# Antibody variants against an RNA polymerase alpha C-terminal domain-containing protein

The target was an RNA polymerase alpha subunit C-terminal domain-containing protein from Bacillota.

Target sequence: METFYKPLTPAFRSDITAGIHKNMTELNACQPNALVNIQKIGLIQLEKLINALPDGYPIPLERRSGE

Starting Fv, numbered sequentially along each chain: VH: EVQLVESGGGLVQPGGSLRLSCAASGFEFKVSRMNWVRQAPGKGLEWVGEILRSGDKVTTHYAESVKGRFTISRDDSKNSLYLQMNSLKTEDTAVYYCARMASGAAVADFFYYQTSPWGQGTTVTVSS VL: DIVMTQTPLSLSVTPGQPASISCKSSQSLLEEYGDNYLNWVLQKPGQSPQRLIYEVSIRDSGVPDRFSGSGSGTDFTLKISRVEAEDVGVYYCMQSYDLTTFGQGTKLEIK

Predicted complex (target, then binder):
């Protein structure tokens, strides 16, 4: 796997936020338990981080070959 | 059920104005990047513009053919998308669709939209 | 603006036969980090457009596996391995690399 950096443009931040909310919606449909709650907390903190980073911040991404 | 419903189309004279609305339901509208796309009679699809929220900022982009005449806005509390069209020309005659179009990037599929809904369209006719 | 050019603009196919649509962009749609910003959209007669394929080759939910996309950079292809009557409509390629633009469309008809 190789790591690439993508600048956090307004469009990219928006797309990440949409993905976070999609995953939160899926977790809210799950039976509550400790693992589900930890994942929700992680997503909340990730959204706070993404919204706090400046435009152009280099986001590290990994691309799986052939998948 | 994911739904987009356009309204506000009609007949208007050149130089006139018209405001289109798009009611969204069944998805989290506030975090969605939304688009207007139009289709002139017997012609292909033409992107009109987009509106997105990035953090606390709202950003818009427009096709060159409409820049300065059209304004896209959103009211997230009403799950509604709008297109204000001013200085209308006969070339603006089309069916107008609102849509949530995917970014096209697959680097983090679980971060991006898995569905790409389009409304049924609303017809705008600009003629004397 | 990135210009998207489709060929052919019209295609008439016998049911059960394959079909192929080409899309060429005026600039590379390949992001330095490996993503291609190319999608395929179908508009069936009397209907709103619907996405078929995103990221060159990934089928949307409910899209039959007889549809496949391929390509990279500037040259892309949509293939239908066995055309069925329900496949009739206009196919558009669409880039989302820099803003959004559509190809001219390819009308698929059944002979």

All structures and effects on binding described here were predicted by computer, and none was measured.

## VH D109E + Y112G

In CDR-H3, VH D109 had no stable contact, and VH Y112 only grazed target G19 and K22. The pair of changes was evaluated, and the resulting binder was predicted to be tighter than the starting design. It became the parent, the best design so far and the base for further changes.

VH E109 formed a salt bridge with target R63, probably because glutamate reaches one carbon farther than aspartate. VH G112 made no lasting contact, although removing the ring may also have helped the loop settle.

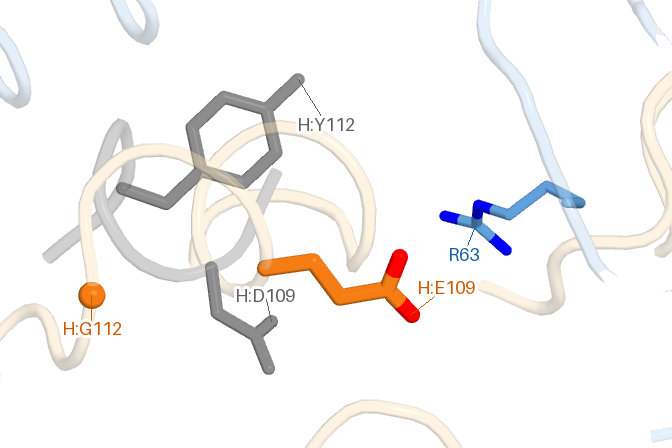
VH D109E + Y112G near target R63, with the old binder laid onto the new pose, old side chains gray, new ones orange and target residues blue. Only one of the repeated predictions is pictured each time, with dashes for its possible hydrogen bonds; the text counts only contacts that most of the models share.

## VH E28Q + L52H + VL E31I

VH E28 in CDR-H1 lay against target H21 and K22 and hydrogen-bonded to T25. VH L52 in CDR-H2 covered target P10, A11 and S14, while VL E31 in CDR-L1 paired with target K6. The three changes together: a far worse predicted binder.

The complex could not be modelled reliably, so no new contacts could be read. Removing two negative charges and making a nonpolar contact polar were both plausible costs.

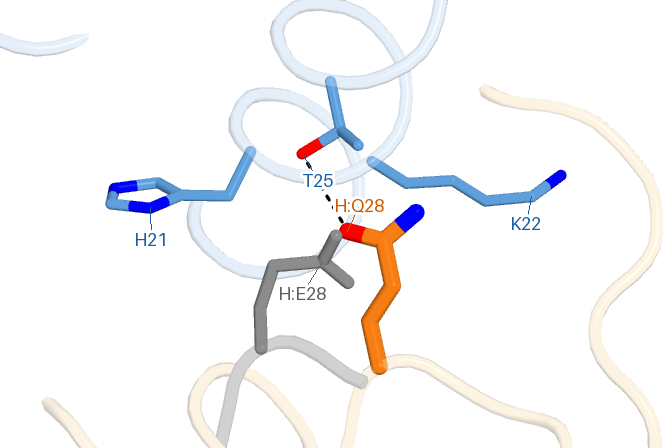
VH E28Q with target H21, K22 and T25.

## VH G104D + VL V56A

Neither VH G104 in CDR-H3 nor VL V56 in CDR-L2 consistently touched the target. Carrying both changes, the binder was predicted to bind better than the parent, and replaced it.

VH D104 formed a salt bridge with target K6 and packed against F12, despite lying near the like-charged D15. VL E31 lost its own bridge to target K6. Since VL A56 made no contact, the aspartate was the likelier contributor.

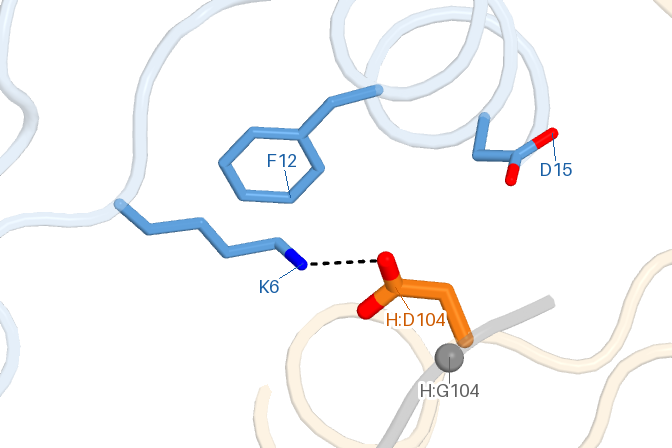
VH G104D with target K6, F12 and D15.

## VH E109S + F111M

VH E109 paired with target R63, and VH F111, also in CDR-H3, nestled among target I16, G19, I20, N23 and L46. This variant was modelled as a looser binder than the parent.

VH S109 lost the salt bridge. VH M111 retained packing only with target G19 and I20, plus a backbone hydrogen bond to N23. Either the missing charge or poorer coverage of this largely hydrophobic patch could have been responsible.

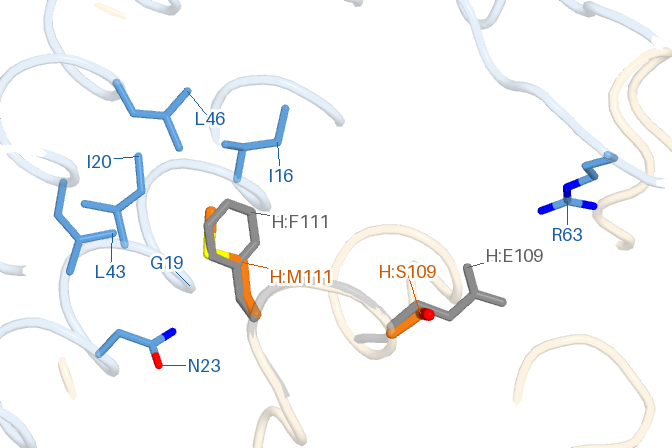
VH E109S + F111M with target I16, G19, I20, N23, L43, L46 and R63.

## VH L52W + S54D + E109Q

VH L52 rested on target P10, A11 and S14. Nearby, VH S54 hydrogen-bonded to target R13 and the P10 backbone, while in CDR-H3, VH E109 held target R63. The triple change: a worse binder in the prediction.

VH W52 reached the same residues as leucine, but VH D54 merely brushed target P10 and VH Q109 made no salt bridge. The lost polar contacts seemed the likelier cause, though the larger ring could not be cleared.

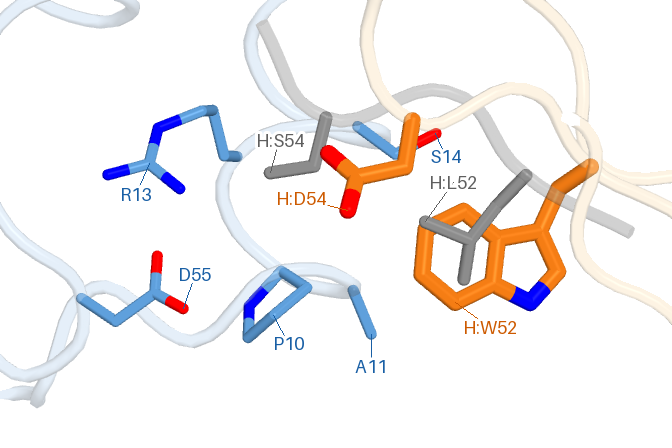
VH L52W + S54D with target P10, A11, R13, S14 and D55.

## VH E28D + D104G

VH E28 spanned target H21, K22 and T25, and VH D104 engaged target K6 and F12. With both side chains cut back, predicted binding was greatly impaired relative to the parent.

VH D28 reached only target H21, and VH G104 lost its contacts. The result fitted a role for the bridge to target K6, with the shorter reach at VH 28 possibly adding to the cost.

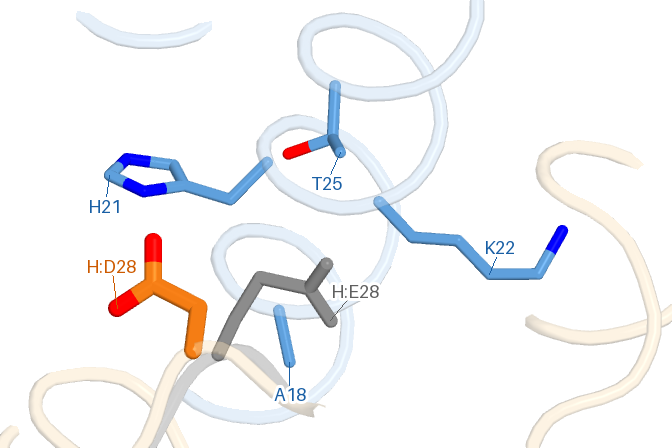
VH E28D with target A18, H21, K22 and T25.

## VH R53T + S54E + Q114H

VH R53 made a backbone hydrogen bond with target S14, VH S54 bonded to target P10 and R13, and VH Q114 in CDR-H3 skimmed target A18, G19 and K22. The combination was evaluated, and the binder was computed to be much looser than the parent.

All three hydrogen bonds disappeared, and VH H114 had no stable partner. VH E54 lay against target P10 and R13 but brought its charge near D55. This site apparently suited a small neutral hydroxyl better than an acid, despite the neighboring arginine.

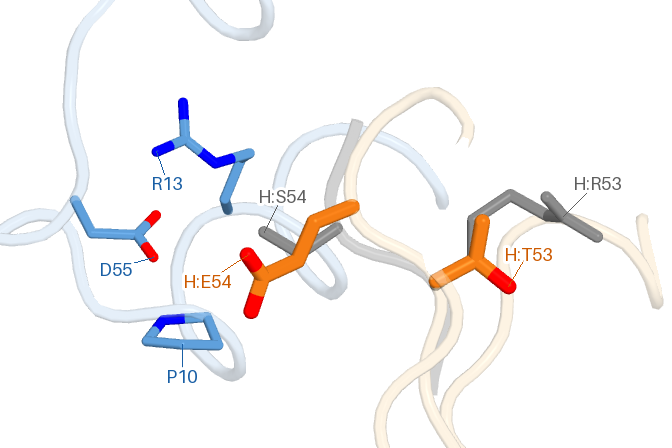
VH R53T + S54E with target P10, R13 and D55.

## VH R100S + VL Y33F

VH R100 in CDR-H3 scarcely reached target A18. VL Y33 in CDR-L1 covered the target's strand residues F4, K6 and L61 and hydrogen-bonded to K6. These two changes: a worse predicted binder.

VH S100 made no contact. VL F33 shifted to target K6 and P7, with a backbone hydrogen bond to R63 but no hydrogen bond to K6. The tyrosine hydroxyl may have positioned the ring, although an indirect role for VH R100 remained possible.

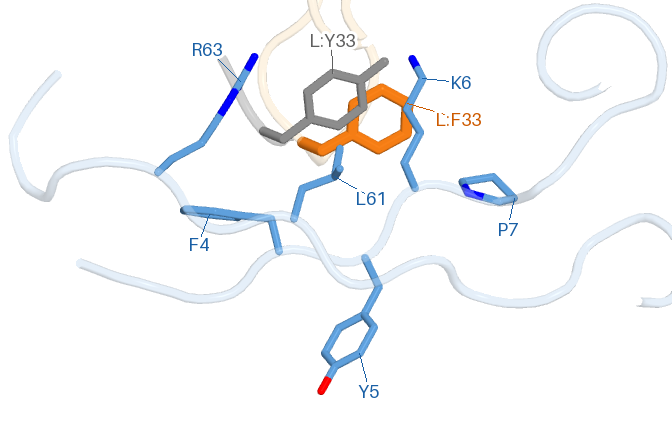
VL Y33F with target F4, Y5, K6, P7, L61 and R63.

## VH D104A + T115D

VH D104 bridged to target K6 and touched F12, whereas VH T115, farther along CDR-H3, had no regular partner. Carrying this pair, the binder was expected to bind less well than the parent.

VH A104 still touched target F12, and VH D115 gained nothing. Packing alone apparently could not replace the salt bridge.

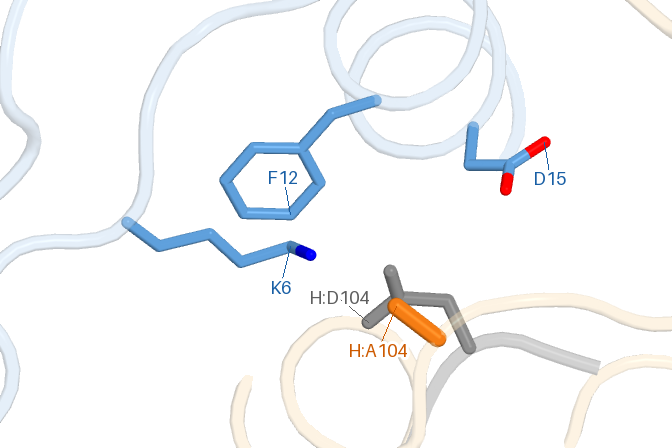
VH D104A with target K6, F12 and D15.

## VH D104F + F111I

VH D104 paired with target K6, and VH F111 covered the helical patch around target I16, I20 and L46. Changing both gave a binder predicted to be far looser than the parent.

VH F104 found no stable contact, and VH I111 reached only target I16. A branched aliphatic side chain probably could not spread across the patch as the ring had, but that loss could not be separated from the missing charge.

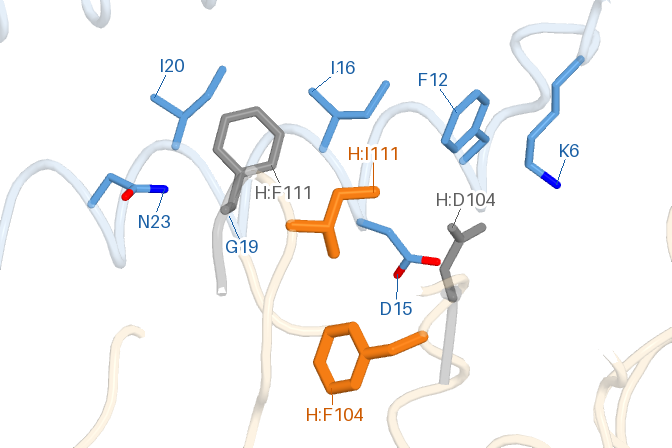
VH D104F + F111I with target K6, F12, D15, I16, G19, I20 and N23.

## VH R33Q + G112F

VH R33 in CDR-H1 formed a salt bridge with target D15 and lay against A11 and S14. VH G112 grazed target K22. The double change: a much worse binder as modelled.

VH Q33 made only a backbone hydrogen bond with target S14, and VH F112 made no lasting contact. VH R100 took over the pairing with target D15, apparently without making up for the lost arginine or the added bulk in CDR-H3.

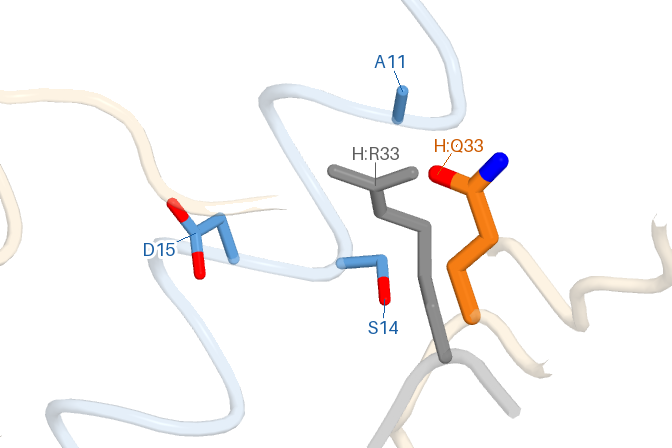
VH R33Q with target A11, S14 and D15.

## VH R33H + D104T

VH R33 and VH D104 supplied salt bridges to target D15 and K6, respectively. With both replaced, computed binding was severely impaired relative to the parent.

Each new side chain only brushed its site. VL E31 regained its bridge to target K6, but this seemed insufficient to offset two lost charge pairs.

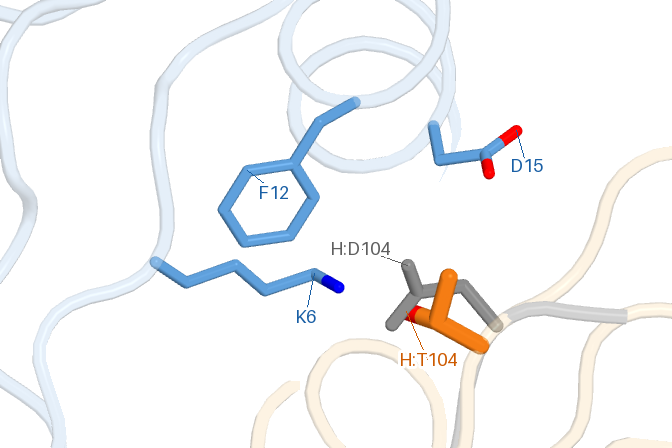
VH D104T with target K6, F12 and D15.

## VH G55Y + A106E + Y113Q

All three original contacts were marginal: VH G55 in CDR-H2 with target R13 and N51, and, in CDR-H3, VH A106 with target L61 and R63 and VH Y113 with target K22. The resulting binder was predicted to be tighter than the parent, and all three changes were carried forward.

VH E106 formed salt bridges with both target K6 and R63 and packed against L61. VH Y55 rested on target N51, while VH Q113 stayed peripheral. An acid reaching two basic residues offered the likeliest explanation, although it was not tested alone.

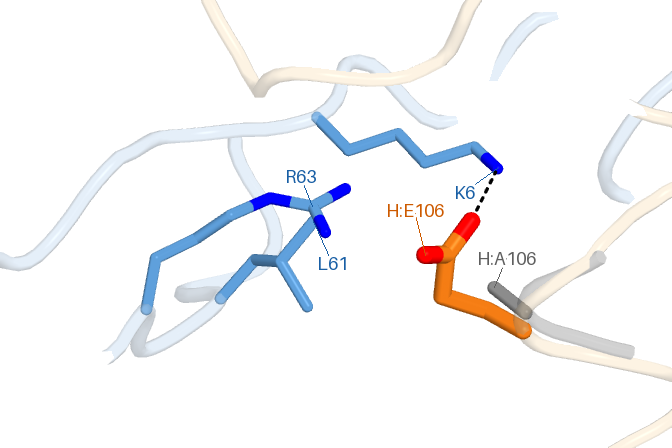
VH A106E with target K6, L61 and R63.

## VH Y55K + G112L

VH Y55 lay against target N51, and VH G112 hardly met target K22. This pair: a worse predicted binder than the new parent.

VH K55 hydrogen-bonded to the target L53 backbone but placed a positive charge beside R13. VH L112 gained contacts with target K22, N23 and E26, while VH F111 lost a backbone hydrogen bond to target K22. Charge repulsion or a disturbed loop may have outweighed the added contacts.

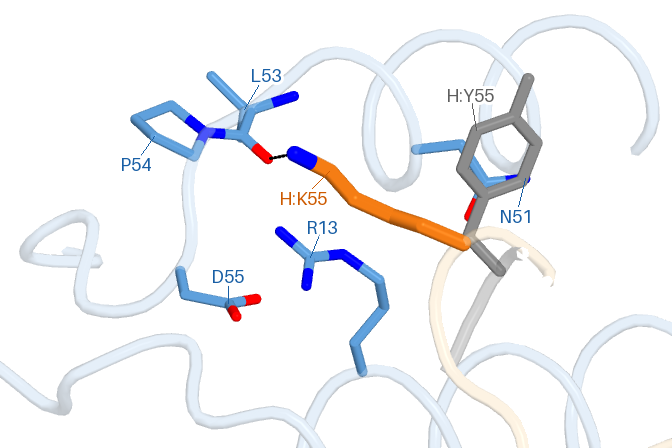
VH Y55K with target R13, N51, L53, P54 and D55.

## VH D104R + VL Y33V

VH D104 paired with target K6, and VL Y33 spread over target F4, Y5, K6, P7 and L61. Carrying these changes, the binder was predicted to be far weaker than the parent.

No trustworthy binding pose emerged, so contacts could not explain the result. An arginine facing a lysine and the loss of a broad aromatic surface were both plausible causes.

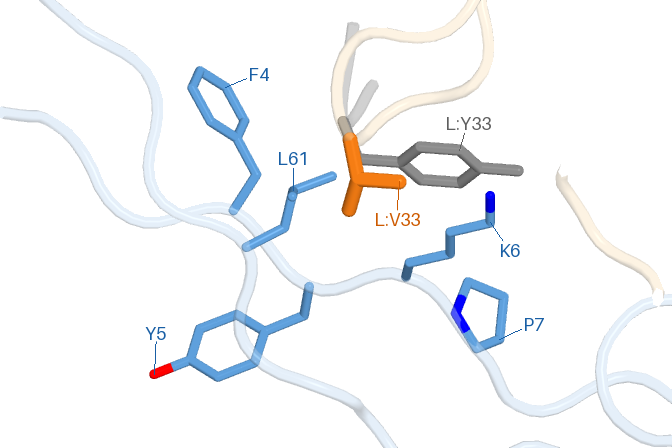
VL Y33V with target F4, Y5, K6, P7 and L61, the variant laid onto the parent's pose.

## The design with VH G55Y + G104D + A106E + D109E + Y112G + Y113Q + VL V56A

This design was the best of the series. Its interface was modelled confidently, and its predicted binding was far better than that of the starting design.

Final sequence: VH: EVQLVESGGGLVQPGGSLRLSCAASGFEFKVSRMNWVRQAPGKGLEWVGEILRSYDKVTTHYAESVKGRFTISRDDSKNSLYLQMNSLKTEDTAVYYCARMASDAEVAEFFGQQTSPWGQGTTVTVSS VL: DIVMTQTPLSLSVTPGQPASISCKSSQSLLEEYGDNYLNWVLQKPGQSPQRLIYEASIRDSGVPDRFSGSGSGTDFTLKISRVEAEDVGVYYCMQSYDLTTFGQGTKLEIK

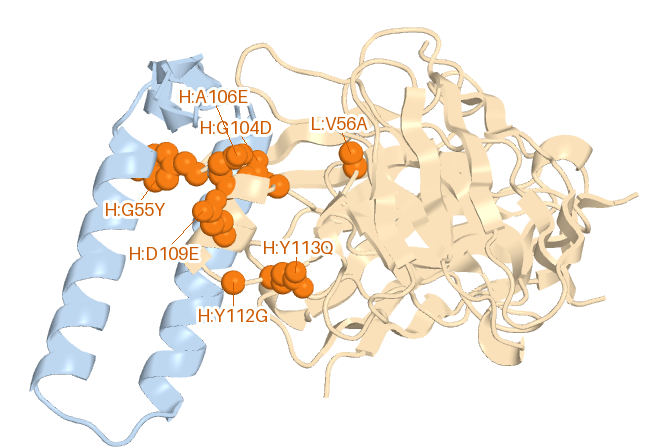
The final complex, with the target pale blue, the binder pale orange and side chains that differ from the start as orange spheres.

The predictions favored acids facing target K6 and R63, supplied by VH D104, VH E106 and VL D35. VH E109 was also favored, although its earlier bridge was not among the final contacts. Along the target helix, they favored arginine at VH 33 opposite target D15, glutamate at VH 28 reaching target T25, and leucine at VH 52 with a small serine at VH 54 near target P10. Aromatic rings provided the broadest packing, with VH F111 on the hydrophobic helical patch and VL Y33 on the strands.

The predictions disfavored removing those charges or rings, placing an acid at VH 54 or lysine at VH 55, and replacing VH G112 with a bulky residue. Because every variant combined changes, each single-position preference remained an inference.